# Side-chain swaps in a minibinder against ribosomal protein bL17

The binder covers a mostly helical face of bL17, a protein of the bacterial large ribosomal subunit. This surface combines a nonpolar patch with a border of charged and polar side chains, many of them arginines and lysines. Every structure here is computed rather than measured, so read each effect on binding as a prediction.

Target sequence: MRHNKKKITLGREKKPREAMFRNLAQSLILHGNIRTTQAKAKALRGVIEPLITIAKKADGLTARRQIQAVLYTDEAINKLVKEVGSKYKDRQGGYTRVIKLPPRKNDGALMARIELV

Starting binder, 65 residues: DIERLKKRVAKLEYRISILEAKISYIEEYGDPESEEYINLIVALLQTKMLVQKLKNEVEELEASQ

Structure prediction before any mutation:
Amino acid sequence: MRHNKKKITLGREKKPREAMFRNLAQSLILHGNIRTTQAKAKALRGVIEPLITIAKKADGLTARRQIQAVLYTDEAINKLVKEVGSKYKDRQGGYTRVIKLPPRKNDGALMARIELV
Amino acid sequence: DIERLKKRVAKLEYRISILEAKISYIEEYGDPESEEYINLIVALLQTKMLVQKLKNEVEELEASQ
């Protein structure tokens, strides 16, 4: 039974994939593109697109509070609010593009690049 | 009204706890690379954003009274 190993670190492991997803979202905002699996790229759009819509409002504290539900570094939050929101001011959705990449060699995973358009 | 918004917040906070439990179960006994697991993570983050939006609306209504 391997249940007890995971229970010992349960508090920290309760969020390892949530934290990974938050980190992917922050990386996309900070760098403009990231490479990940196709499944994660598709899913990440469901988080990033609402974040950009919120950032476009430019209503200061209330926008920041909603963004902080996902992003946690001041660098990522500031870039989203100050640069990315402004960039897409005149655009109604479709802020990301997913480009298929060759399968990953080690396990053949379906890979993609997600980028801000 | 304010009380209906607060009720919605409470229901969504309960949903967050349910999503976290499902996520933890898959992390322990399931496949954390599965599409189901990834979709639960997205649902969790989207729900957290909505909870904060509704909390902001409650604060605005309370301030206008």

The binder's second helix runs from target R17 and E18, across F21, V47, P50 and V70, to T62, R65 and Q66. Its first helix and connecting loop lie near target R17 and E18. Each mutant is made from the parent, meaning the best design so far.

1. E27F/P32Q/L45N. Binder E27 in the first helix and P32 in the loop only graze target R17, while L45 in the second helix rests against target E18, R22 and V47. Predicted binding is greatly reduced, and the parent stays. The mutant has no reliable bound structure. Losing nonpolar packing at position 45 is a plausible cause, though the other swaps may contribute.

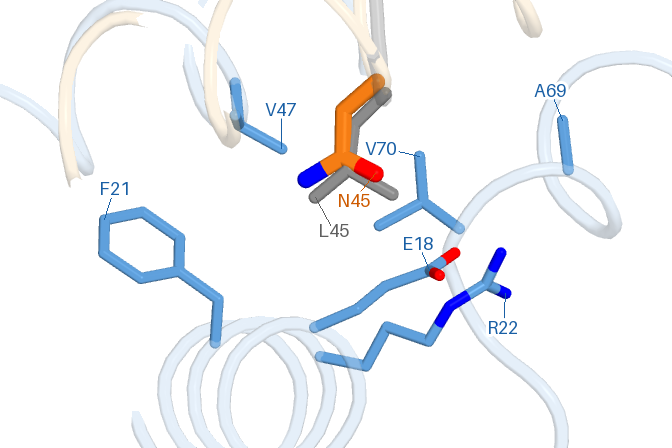
L45N laid onto the parent's pose, with the old side chain gray, the new one orange and target residues, including F21, V47 and V70, blue. Here and below, any dashes link polar atoms that lie close in one sampled model; the description keeps to bonds found in a majority of the models.

2. E28Q/Y29I/L45F. Binder E28 and Y29, in the first helix, make no lasting contact, and L45 touches target E18, R22 and V47. The computed verdict is neutral, so the parent is kept. F45 additionally reaches target F21 and V70, but binder E33 loses its salt bridge to target R17, and binder I38 and V42 give up some packing. Gains and losses may cancel.

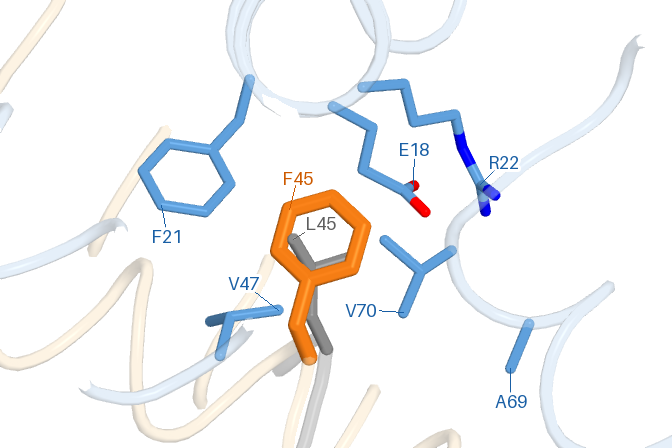
L45F among target E18, F21, R22, V47 and V70.

3. E33Q/I41E/K48Y. Binder E33 pairs with target R17, I41 lies against target R17, E18 and F21, and K48 pairs with target E18. After these swaps, the binder is expected to bind more loosely, and they are dropped. It docks differently, with Q33 on target L110, E41 bridging to target R17 and K40, and Y48 on target R17 and E18. A charge at the formerly nonpolar position 41 may encourage the shift.

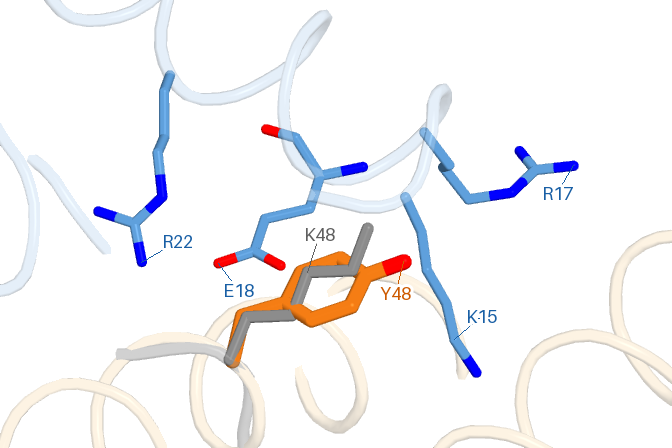
K48Y near target K15, R17, E18 and R22, with the old binder laid onto the new pose.

4. K48L. Binder K48, in the second helix, forms a salt bridge with target E18 but sits near the positive target residues K15 and R22. Judged against the parent, this mutant's modelled hold is firmer, and it becomes the parent. L48 only brushes target R22 and A69, while binder L45 trades target E18 for V70. Relief of charge repulsion probably outweighs the lost salt bridge.

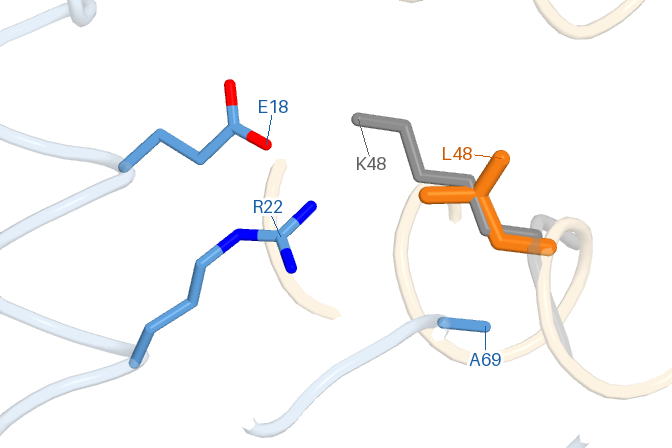
K48L beside target E18, R22 and A69.

5. E20R/E27D/Q46R. In the binder's first helix, E20 skims target K15 and E27 rests on it, while second-helix Q46 hydrogen-bonds to the backbone of target G46. Predicted binding improves, and all three swaps carry forward. R20 forms a salt bridge with target E18, despite nearby R22, D27 makes only glancing contact, and R46 keeps the backbone bond. The new charge pair may help, but no swap is tested alone.

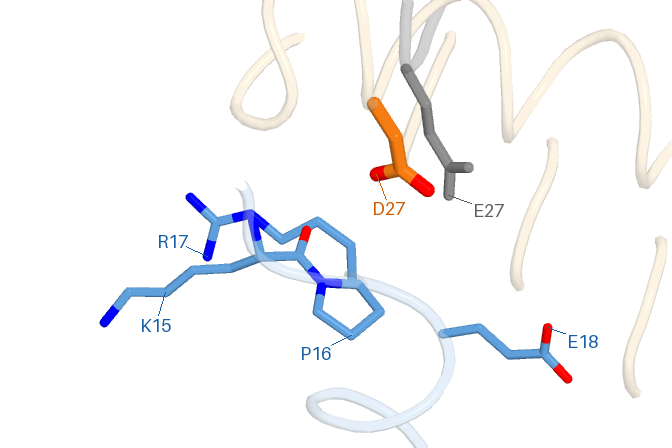
E27D near target K15, P16, R17 and E18.

6. P32D. This proline in the binder's loop leans on target R17. The swap is predicted to be neutral for binding and is not kept. D32 retains the contact and adds a salt bridge to the same arginine. That pair may gain little because the charges already interact well with water.

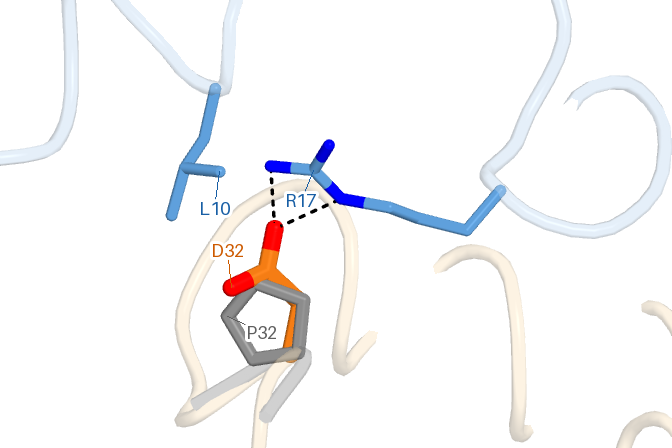
P32D with target L10 and R17.

7. D27E/L45V/E59T. Binder D27 grazes target K15, P16 and R17, L45 sits against target R22, V47 and V70, and E59 pairs with target R65. The mutant is expected to bind far more loosely, so the parent stands. No dependable placement emerges. Valine may be too short to fill leucine's space, and it favors helices less, but removing the E59 charge could also matter.

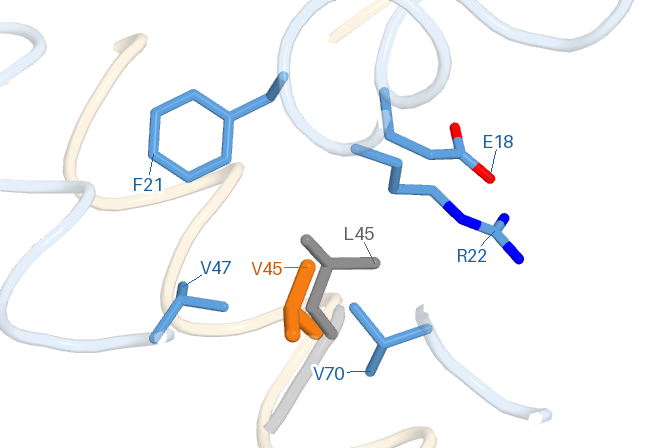
L45V among target F21, R22, V47 and V70.

8. L44R. Binder L44, in the second helix, touches target E18. The modelled hold is neither firmer nor looser, and leucine stays. R44 forms a salt bridge with target E18 near the like-charged R22, while binder R20 loses its own bridge to that glutamate. One arginine seems simply to replace the other.

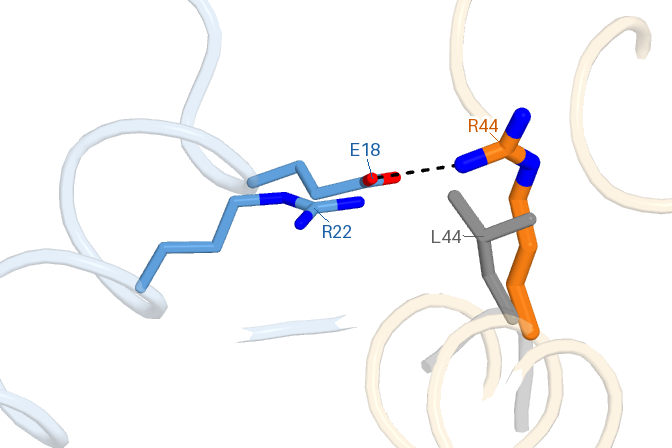
L44R beside target E18 and R22.

9. E28N/P32I/L45K. In this parent, binder E28 pairs with target K14, P32 rests on target R17, and L45 meets target R22, V47 and V70. Predicted binding falls sharply, and the swaps are discarded. There is no trustworthy complex to inspect. Lysine at position 45 would put a positive charge against nonpolar side chains and near target R22, a likely penalty whatever the other swaps do.

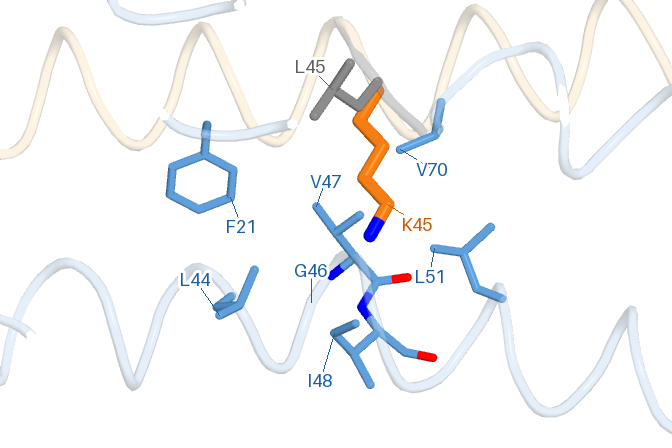
L45K laid onto the parent's pose near target F21, V47, L51 and V70.

10. L45E. Only the binder leucine facing target R22, V47 and V70 changes. The computed verdict is strongly destabilizing for binding, and the parent remains. The mutant finds no convincing position on the target. Glutamate could in principle pair with target R22, but burying its charge against the valines probably costs much more. Here the loss belongs to position 45 alone.

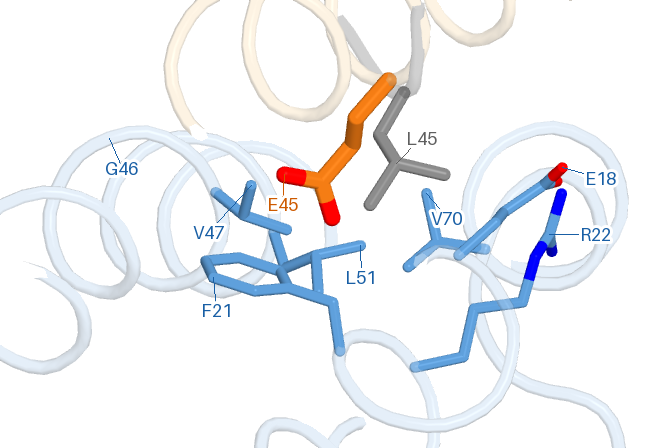
L45E laid onto the parent's pose near target F21, R22, V47 and V70.

11. R46E/Q52N/E60R. Along the binder's second helix, R46 bonds to the backbone of target G46, Q52 lies against target R65 and Q66, and E60 skims target T62. The binder is predicted to bind much more loosely, and nothing carries forward. E46 and R60 make no lasting contact, N52 bonds to the backbone of target R65, and binder M49 leaves target P50. The lost contacts at target G46 and P50 may be responsible.

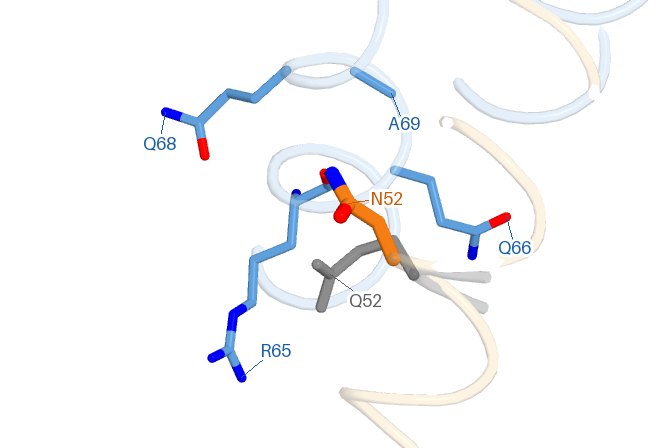
Q52N with target R65, Q66, Q68 and A69.

12. D27E/E28D/I41L. Binder D27 brushes target K15, P16 and R17, E28 pairs with target K14, and I41 contacts target R17, E18 and F21. The computed hold matches the parent's, which stays in place. E27 remains peripheral, D28 loses the salt bridge, and L41 keeps target E18 and F21. Each swap preserves side-chain character, which may explain the tolerance.

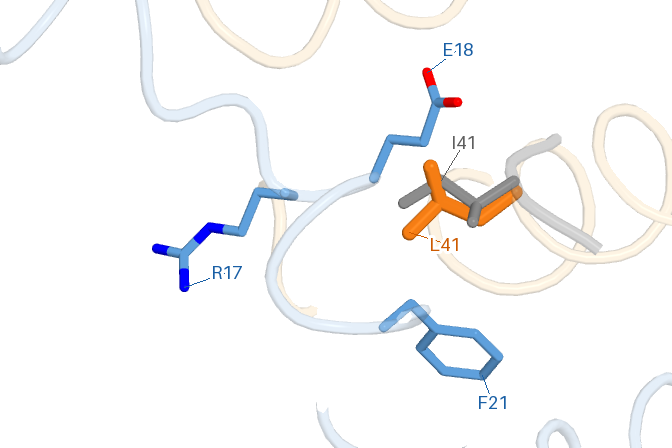
I41L against target R17, E18 and F21.

13. E28R/E33I/L45K. Binder E28 pairs with target K14, E33 pairs with target R17 and K40, and L45 covers target R22, V47 and V70. Predicted binding is greatly reduced, leaving the parent unchanged. No bound arrangement is credible. A charge at position 45 is again a likely cause, so the cost of removing the glutamates cannot be separated out.

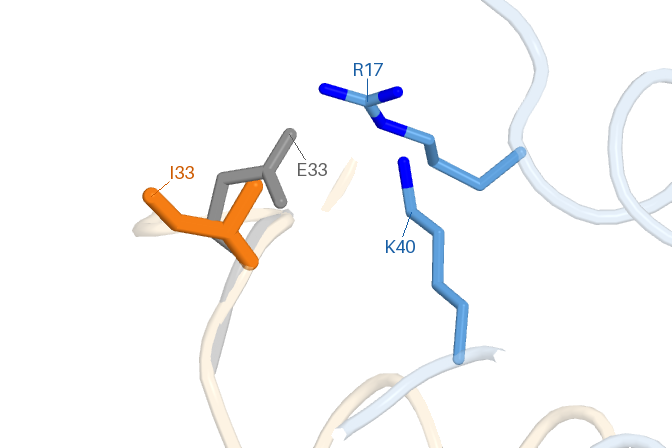
E33I laid onto the parent's pose beside target R17 and K40.

14. M49K. Binder M49, one helical turn from L45, nestles against target P50, L51 and V70. The swap is predicted to be strongly destabilizing for binding and is dropped. K49 lies against target I54 and Q66 instead. Lysine is long and flexible like methionine, but its charged tip presumably avoids the nonpolar patch and leaves it poorly covered.

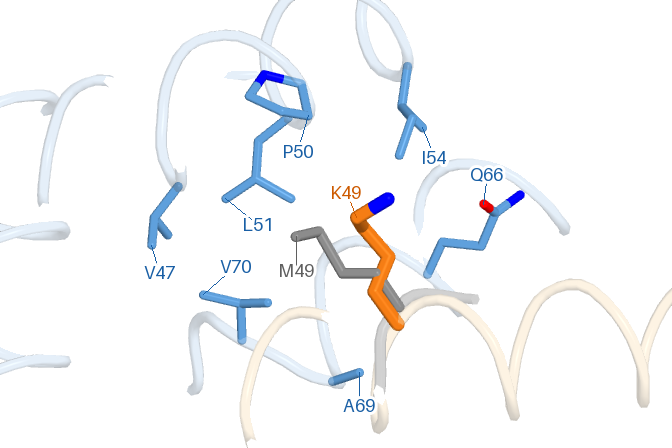
M49K among target P50, L51, I54, Q66 and V70.

15. R46W. Binder R46 hydrogen-bonds to the backbone of target G46. After the swap, the binder is expected to bind more loosely, so arginine stays. W46 keeps that bond and reaches target P50, but binder M49 loses that proline and binder I41 loses target R17. The bulky ring may gain its contact by disturbing the helix's other packing.

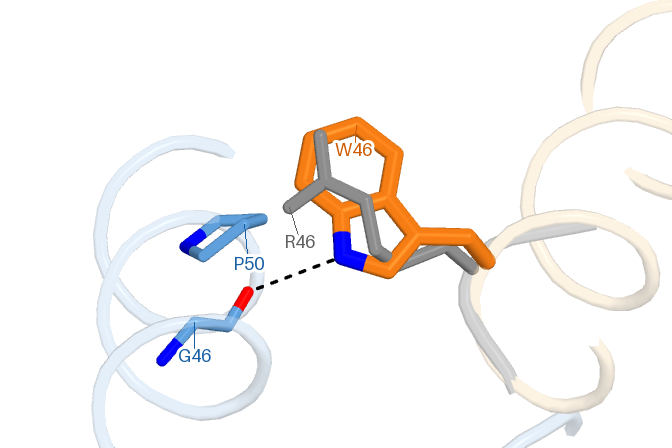
R46W beside target G46 and P50.

16. K53T. Binder K53, in the second helix, lies along target Q66. Judged against the parent, the modelled hold is looser, and lysine is retained. T53 hydrogen-bonds to the same glutamine, so the contacts alone do not explain the loss. A short, branched side chain may cover less surface or support the helix less well.

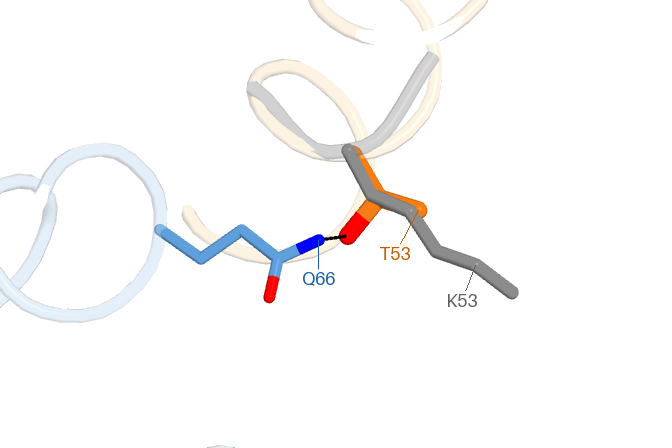
K53T next to target Q66.

17. L45F. The binder leucine on target R22, V47 and V70 becomes phenylalanine, this time alone. Predicted binding improves, and the mutant becomes the parent. F45 keeps those contacts and adds target E18 and F21, suggesting that the ring fills the site more completely. In mutant 2, the accompanying swaps or the different parent may have hidden this benefit.

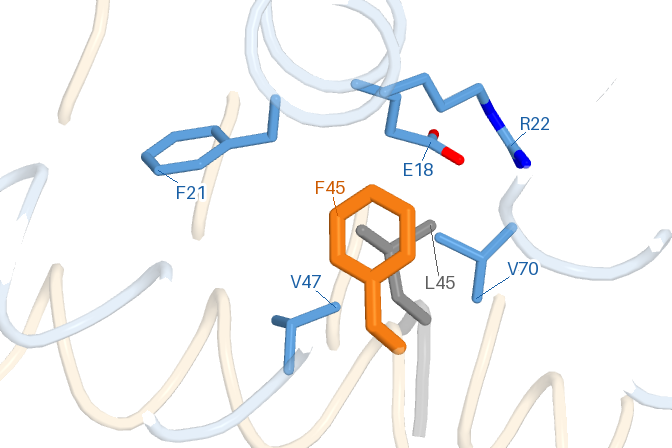
L45F with target E18, F21, R22, V47 and V70.

18. E28M/Y37Q/E60S. Binder E28 now has no lasting contact, second-helix Y37 rests on and hydrogen-bonds to target R17, and E60 grazes target T62. The computed hold is firmer than the parent's, and the swaps are kept. M28 and S60 have no steady partner, and Q37 only brushes target R17. Elsewhere, binder I23 gains target R17 and binder E33 regains its salt bridge to target K40. A small resettling may explain the gain, but no single swap can be credited.

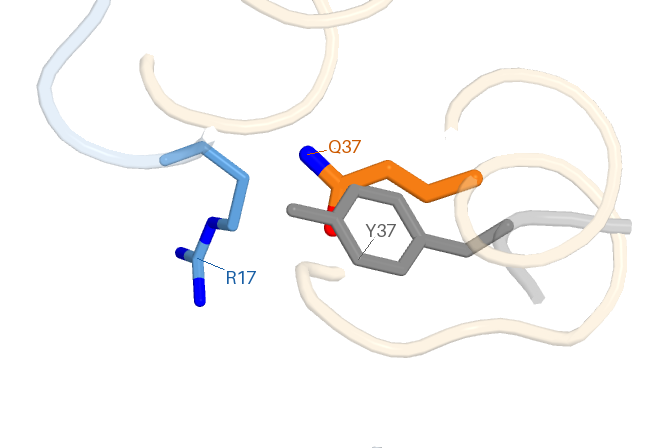
Y37Q beside target R17.

Mutant 18 is the best design overall and is predicted to bind far better than the start. It carries E20R/E27D/E28M/Y37Q/L45F/Q46R/K48L/E60S.

Final binder: DIERLKKRVAKLEYRISILRAKISYIDMYGDPESEEQINLIVALFRTLMLVQKLKNEVESLEASQ

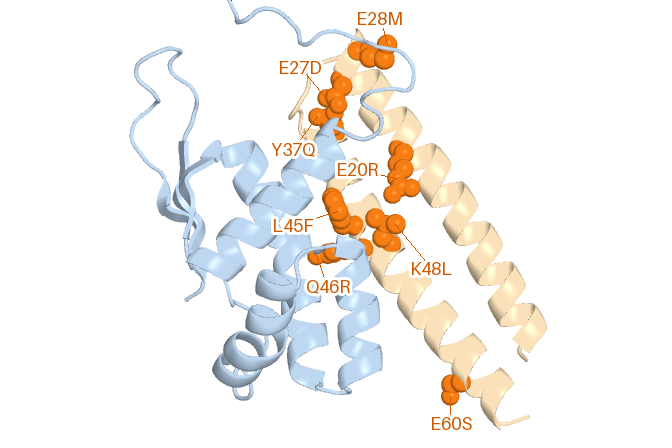
The whole final complex, with the target pale blue, the binder pale orange and side chains that differ from the start as orange spheres.

The predictions favor a helix that lays large nonpolar side chains across the target's nonpolar patch. Binder position 45 does best with phenylalanine, against target F21, V47 and V70, and position 49 suits methionine, against target P50, L51, I54 and V70. Binder I38, I41 and V42 extend this stripe, and leucine appears tolerable at position 41.

Around that core, the favored design matches the target's charges. Binder D27 and E33 pair with target R17, E33 also with target K40, E59 with target R65, and R20 with target E18. Binder R46 and N56 bond to the target's backbone, while binder Q52 and K53 lie along target Q66. Near target K15 and R22, binder position 48 is predicted to do better with leucine than lysine.

The predictions argue most strongly against a charge at binder position 45 or 49. They also disfavor tryptophan at 46, threonine at 53 and, less certainly, a small side chain at 45 or a charge at 41. New salt bridges from positions 32 and 44 bring no predicted gain, so judge each added contact together with whatever it displaces.